Designing a nanobody against a LuxR family transcriptional regulator

Target, a LuxR family transcriptional regulator from Alicyclobacillus ferrooxydans: MKYQEQKTQAGVYHIKNKRNQLSFVDSTRNINTIQRQRFMLEHHTHPNKSLQADWDKFGADAFAFEVLEILEKEPDEYYDLKGSLKKLKEKWVQQLQPVGHTGY

Starting nanobody (the binder), numbered sequentially along the chain: QVQLVESGGGSVQAGGSLRLSCAASGVTFRILEMGWFRQAPGKQREFVAAIDVNDGSTYYADSVKGRFTITRDNAKNTMYLQMDSLKPEDTAVYYCNAFARSGGPKFFLYWGQGTQVTVSS

The two are predicted to dock like this:
């Protein structure tokens, strides 16, 4: 278990539109998926259509990709990774209180 | 850790001006961005203005462009919101926030307690 931790950091990130401060907040088992998010936006294939529309409208430079928090996991196999990520994401969504209450 | 304290709120007639301040203390954290949000009774909190601490870029909600000006005094770790040509619809509690880091990869989001702005018609 511990020998695998170096490359698979779980956590919560957001893609923030700096022009209006709306955020797309998501959790992931592997924070490297942020690069996949950028790839999808650049190729117009992102599943979040309102985020894709604003990306296309304002351009990549209007957006910040930020790792908000890395999940601090228990060191054993009984840890509820999925539940802990859900709680962490809900915390960040609530803290950000996106304009329009729906965010992306 | 960062603490944010707003000041400068109050009551003013429509067309008047107010200047809000947001003082940041606990400067062991590096502040990356600061902003102003507001919340009127019965409404969701909405974005007003933001400033990038690194390059000084500013951003404004459409409803306040041309009337509000955000600035920052880096030496005092204080952000200001100059609010001119105030309208009754600007009445709200105004909150500042800050994104910060403490040497690691983790971000911290801090909110102030809010300051009331009331604009009478």
């Amino acid at each position: 278990m511990k020998y695998q931790e170096q490359k698979t950091q779980a956590g919560v990130y957001h893609i923030k539109n700096k022009r209006n401060q709306l955020s797309f907040v998501d959790s992931t088992r592997n924070i490297n998926t942020i690069q996949r998010q950028r790839f999808m936006l650049e190729h117009h294939t992102h599943p979040n259509k309102s985020l894709q529309a604003d990306w296309d409208k304002f351009g990549a430079d209007a957006f910040a990709f930020e790792v908000l928090e890395i999940l601090e996991k228990e060191p054993d196999e009984y840890y509820d990774l999925k539940g802990s990520l859900k709680k962490l994401k809900e915390k960040w969504v609530q803290q950000l209180q996106p304009v329009g209450h729906t965010g992306y | 850790q960062v603490q944010l304290v707003e000041s400068g709120g109050g009551s003013v007639q429509a067309g008047g001006s107010l200047r809000l301040s947001c003082a940041a203390s606990g400067v062991t954290f590096r502040i990356l961005e600061m902003g102003w949000f507001r919340q009127a009774p019965g409404k969701q909190r909405e974005f007003v203005a933001a400033i990038d601490v690194n390059d000084g870029s500013t951003y404004y909600a459409d409803s306040v462009k041309g009337r509000f000006t955000i600035t920052r005094d880096n030496a005092k770790n204080t952000m200001y919101l100059q609010m001119d040509s105030l309208k009754p619809e600007d009445t709200a509690v105004y909150y500042c926030n800050a994104f910060a880091r403490s040497g690691g990869p983790k971000f911290f989001l801090y909110w102030g307690q809010g300051t009331q702005v009331t604009v009478s018609s």

Every structure and binding outcome described here is predicted by computation, and none has been measured.

Variant 1. What does Tyr59Gly do to the starting design? Prediction: Computed binding goes down. Binder Tyr59, in CDR2, rests against Lys18 and Arg19 of a target loop, and with glycine there the complex cannot be modelled reliably. An aromatic ring makes a good surface for the long carbon stems of lysine and arginine, and losing it probably explains the drop. The starting design remains the running best.

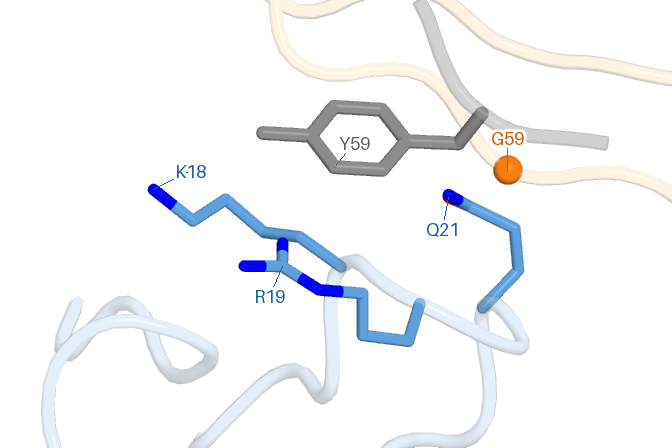
Tyr59Gly near target Lys18, Arg19 and Gln21, with the old side chain in gray, the new one in orange and target residues in blue, as in all close-ups. Each close-up shows one of several predicted models, with close polar atoms joined by dashes; the discussion ignores those that don't recur across predictions.

Variant 2. How does Phe29Ser, in CDR1, fare? Prediction: The mutation is predicted to weaken binding and is set aside. Binder Phe29 has no consistent contact with the target, yet the serine variant finds no dependable placement. Contacts do not explain this, though the ring may support the fold of its own loop.

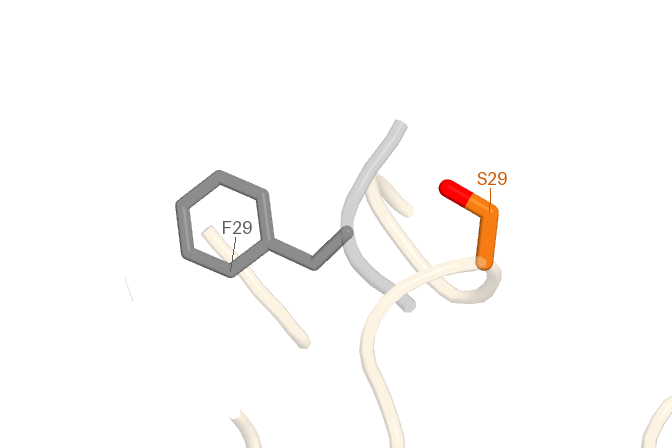
Phe29Ser laid onto the earlier design's pose, with no target residue close enough to draw.

Variant 3. What follows from Phe99Glu, in CDR3? Prediction: Computed binding goes up sharply, and this becomes the running best. Phenylalanine lies against target Leu68, whereas glutamate forms a salt bridge with Lys16 on a target strand. That pairing seems to outweigh both the lost hydrophobic contact and the like charge of nearby target Glu66. Elsewhere, binder Arg101 gains a hydrogen bond to the backbone of target Val67, and binder Phe107 loses touch with that valine.

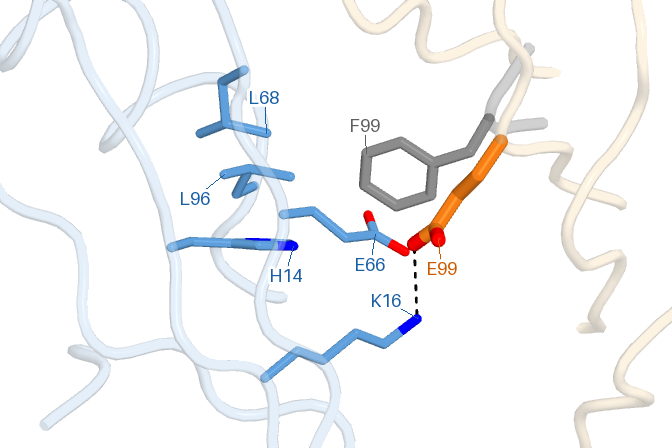
Phe99Glu with target His14, Lys16, Glu66, Leu68 and Leu96.

Variant 4. With Glu99 in place, what does Arg101Phe/Leu109Gln bring? Prediction: The predicted effect is strongly negative, so neither CDR3 mutation is kept. In the running best, Arg101 hydrogen-bonds to the backbone of target Val67, and Leu109 nestles against Gln95 and Leu96 on a target helix. The variant yields no trustworthy complex. Polar glutamine may suit the helix patch poorly, but the two mutations cannot be judged separately.

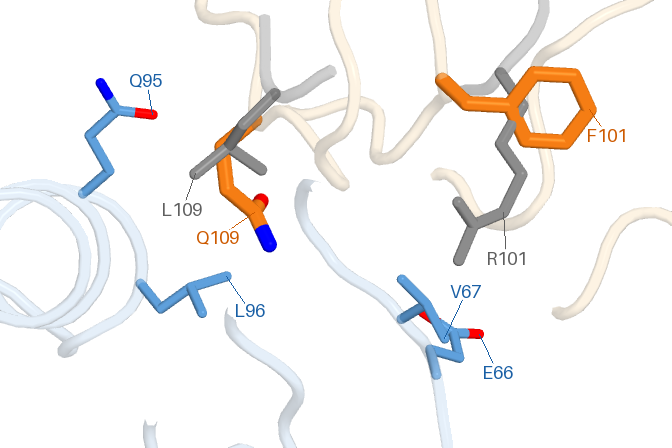
Arg101Phe/Leu109Gln laid onto the earlier pose, with target Glu66, Val67, Gln95 and Leu96.

Variant 5. How does Glu99Ile/Arg101Trp compare with the running best? Prediction: The pair is predicted to weaken binding greatly and is dropped. Isoleucine cannot replace the salt bridge to target Lys16, and tryptophan puts a bulky ring where arginine reached the backbone of target Val67. No reliable pose emerges. The missing acid is a plausible cause, although the tryptophan may contribute.

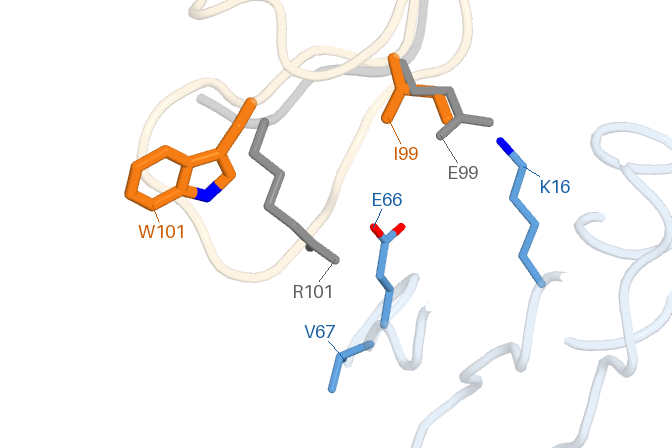
Glu99Ile/Arg101Trp laid onto the earlier pose, with target Lys16, Glu66 and Val67.

Variant 6. What happens with Leu32Asn, in CDR1? Prediction: Computed binding falls, and Leu32 stays. Neither leucine nor asparagine holds a lasting contact with the target here, but binder Phe107 loses its contact with target Glu66. The effect may therefore be indirect, with leucine helping to position the neighboring CDR3 loop.

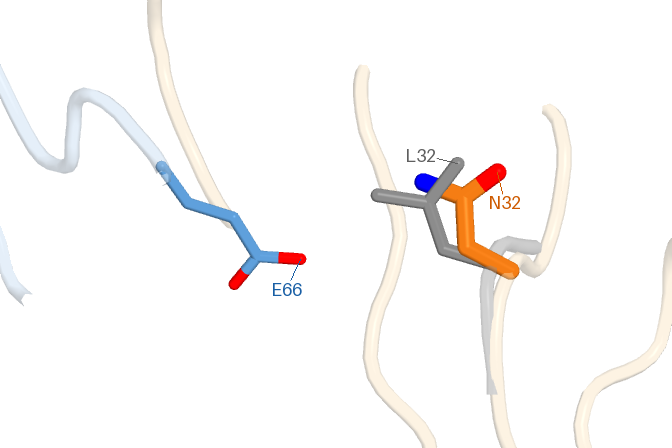
Leu32Asn beside target Glu66.

Variant 7. What is the effect of Leu109Pro? Prediction: The predicted effect is negative and large, leaving the running best unchanged. Leucine sits against target Gln95 and Leu96, while the proline variant cannot be placed with confidence. Proline has a shorter reach and constrains the backbone, so it could spoil both the fit to the helix and the shape of CDR3.

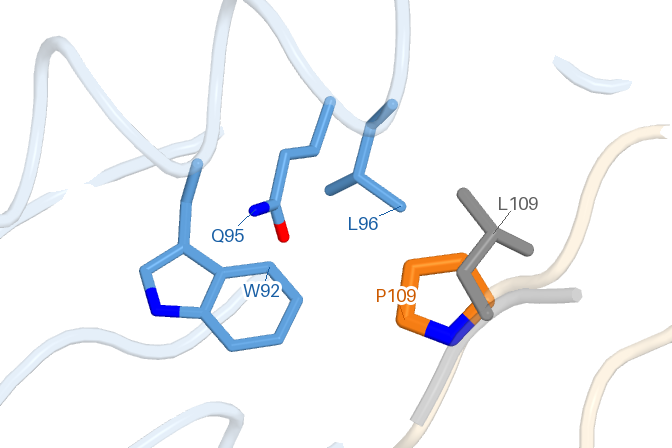
Leu109Pro with target Trp92, Gln95 and Leu96.

Variant 8. Where does Tyr59Arg/Leu109Phe lead? Prediction: Computed binding drops steeply, and neither mutation is carried forward. Arginine brings a positive charge to where tyrosine met target Lys18 and Arg19, both positive themselves. Phenylalanine puts a rigid ring where leucine met target Gln95 and Leu96. Either could account for the lack of a credible pose.

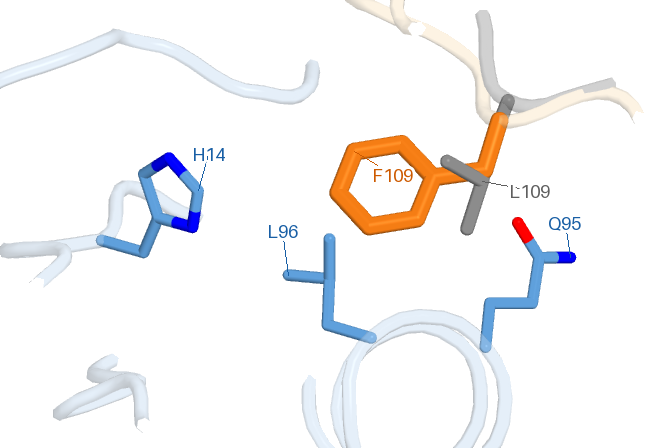
The Leu109Phe mutation of this variant laid onto the earlier pose, with target His14, Gln95 and Leu96.

Variant 9. And what of Leu109Trp on its own? Prediction: It is predicted to weaken binding severely, so Leu109 stays. Leucine's fit against target Gln95 and Leu96 gives way to an uncertain pose. Since both compact proline and bulky tryptophan do poorly as single mutations, this site appears to need leucine's size and shape as well as its hydrophobic character.

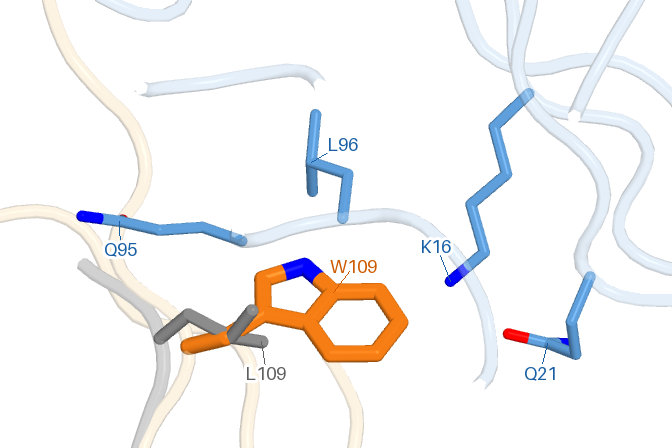
Leu109Trp laid onto the earlier pose, with target Lys16, Gln21, Gln95 and Leu96.

Variant 10. What does Pro105Phe, in CDR3, do? Prediction: Computed binding is essentially unchanged, and the running best stands. Proline lies against target Ile70, while phenylalanine only grazes target Leu68. Binder Lys106 loses its packing and salt bridge with target Glu69, but also escapes the like charge of target Lys91. These changes may cancel, or this stretch of the loop may simply contribute little.

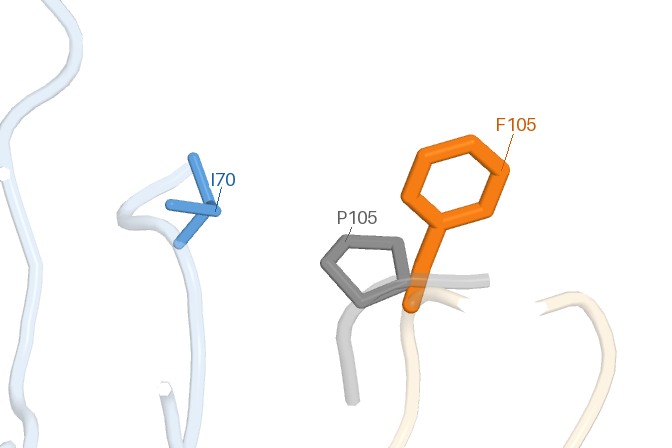
Pro105Phe near target Ile70.

Variant 11. How does Arg101Ile fare? Prediction: The predicted effect is positive, making this the running best. Arginine's hydrogen bond to the backbone of target Val67 disappears, and isoleucine makes no regular contact in its place. However, binder Asp52 gains a salt bridge with target Lys18 and binder Pro105 settles against Val67, while binder Lys106 gives up its salt bridge with target Glu69. The benefit seems indirect: a smaller side chain at 101 may let the loops seat better.

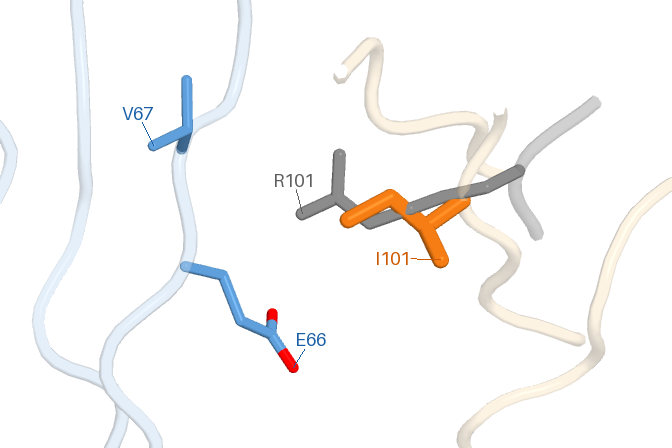
Arg101Ile with target Glu66 and Val67.

Variant 12. Building on that design, what does Ile101Thr/Gly104Arg do? Prediction: The pair is predicted to strengthen binding, and both CDR3 mutations join the running best. Threonine brushes target Glu66, where isoleucine had no firm contact, and arginine skims target Ile70 much as glycine did. Such faint contacts do not explain the gain, and neither mutation can be credited alone.

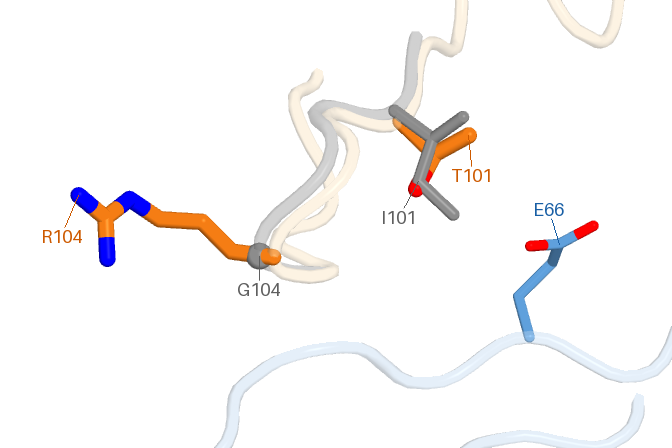
Ile101Thr/Gly104Arg near target Glu66.

Variant 13. What comes of Glu99Trp? Prediction: Computed binding goes down a long way, and Glu99 is retained. Tryptophan trades the salt bridge to target Lys16 for contact with target His14, Leu68, Trp92 and Leu96, and the pose shifts. Binder Arg45 and Phe47 pick up target Pro98 and Asn20, respectively. Meanwhile, binder Leu32 leaves target Glu66, binder Phe37 leaves target Val99, and the salt bridge from binder Asp52 to target Lys18 breaks. Together with the phenylalanine and isoleucine results, this suggests that pairing with Lys16 matters more here than hydrophobic surface.

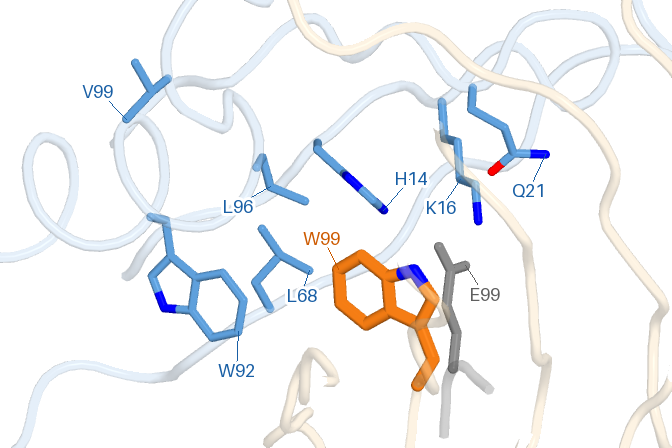
Glu99Trp with target His14, Lys16, Gln21, Leu68, Trp92, Leu96 and Val99.

Variant 14. What about Asp52Asn, in CDR2? Prediction: The predicted effect is heavily negative, and the running best keeps Asp52. Aspartate forms a salt bridge with target Lys18, whereas the asparagine variant has no well-defined position on the target. The two side chains are nearly the same size, which points to the negative charge as the feature that matters.

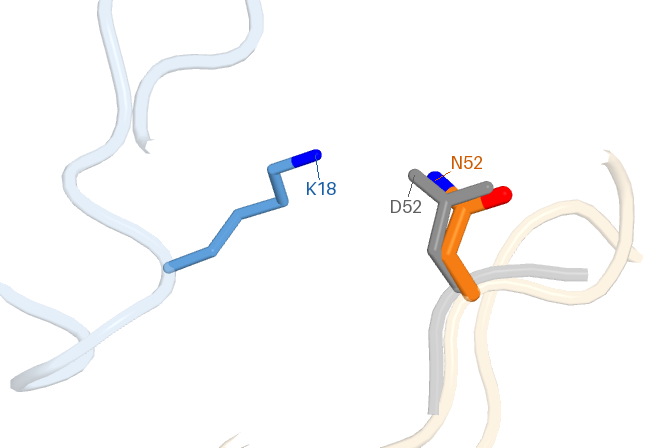
Asp52Asn laid onto the earlier pose, with target Lys18.

Variant 15. How does Tyr59Glu compare? Prediction: It is predicted to weaken binding substantially and is not adopted. In the running best, Tyr59 hydrogen-bonds to target Lys18 as well as lying along Lys18 and Arg19. Glutamate complements their charge, yet no convincing complex results. Glycine and arginine also appear in weaker variants, so this loop seems to favor tyrosine's broad ring and hydroxyl over charge alone.

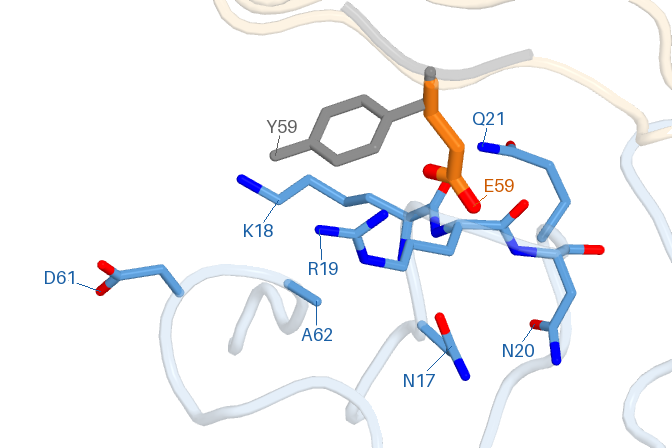
Tyr59Glu laid onto the earlier pose, with target residues including Lys18, Arg19, Asn20 and Gln21.

Variant 16. What does Leu32Tyr/Glu33Arg do in CDR1? Prediction: Computed binding goes down markedly, so both mutations are discarded. Tyr32 touches target Glu66, as Leu32 does in the running best. Glu33 has a salt bridge with target Lys16 and a hydrogen bond to target Gln21, whereas Arg33 faces the like charge of Lys16 and pairs with Glu66 instead. Binder Glu99 also ends up near the negative Glu66. Binder Lys106 and Phe107 lose target Glu69 and Glu66, respectively, while binder Arg45 and Phe47 gain target Pro98 and Asn20. The charge reversal is the likelier cause, though it is not tested alone.

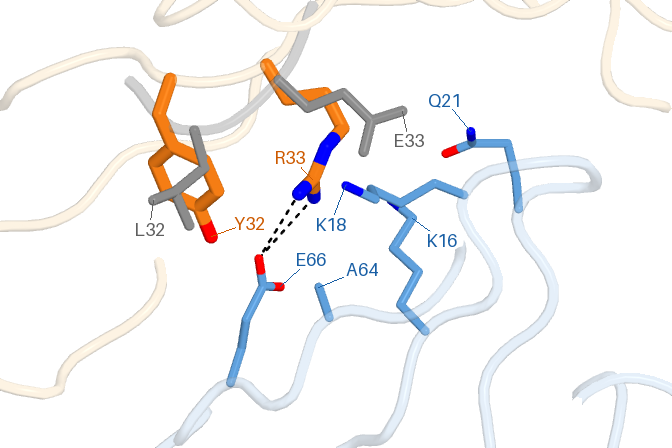
Leu32Tyr/Glu33Arg with target Lys16, Lys18, Gln21, Ala64 and Glu66.

The best design overall is variant 12, which differs from the start by Phe99Glu/Arg101Thr/Gly104Arg. It has a confidently modelled interface and is predicted to bind far more strongly than the starting nanobody.

Final sequence: QVQLVESGGGSVQAGGSLRLSCAASGVTFRILEMGWFRQAPGKQREFVAAIDVNDGSTYYADSVKGRFTITRDNAKNTMYLQMDSLKPEDTAVYYCNAEATSGRPKFFLYWGQGTQVTVSS

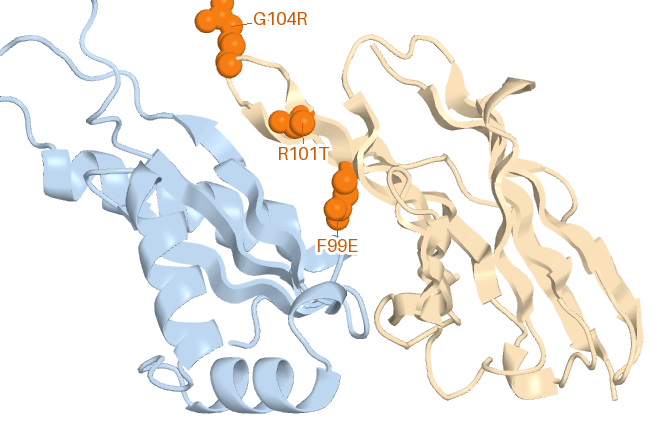
The final complex, with the target in pale blue, the binder in pale orange and the side chains that differ from the start as orange spheres.

What does this target want from a binder? The predictions favor acidic partners for its lysines: binder Glu33 and Glu99 at target Lys16, and binder Asp52 at target Lys18. They also favor tyrosine at binder position 59, lying along target Lys18 and Arg19.

Nonpolar side chains complete the modelled interface. Leucine is preferred at binder 109, which in the final design joins framework Phe37 and Trp111 against target Val99. Binder Phe107 meets target Glu66, Leu68 and Trp92, with a backbone hydrogen bond to Leu68, and binder Phe37 and Phe47 rest on target Gln21, though none of these aromatic positions is varied here. Binder 101 does well with a compact side chain, threonine alongside Arg104 in the best design, and 105 accepts proline or phenylalanine.

The predictions argue against removing or reversing the acidic charges, replacing Tyr59, putting hydrophobic bulk at 99, or using proline or a large ring at 109. They also caution against making binder Phe29 or Leu32 small and polar, since a residue with little target contact can still affect computed binding.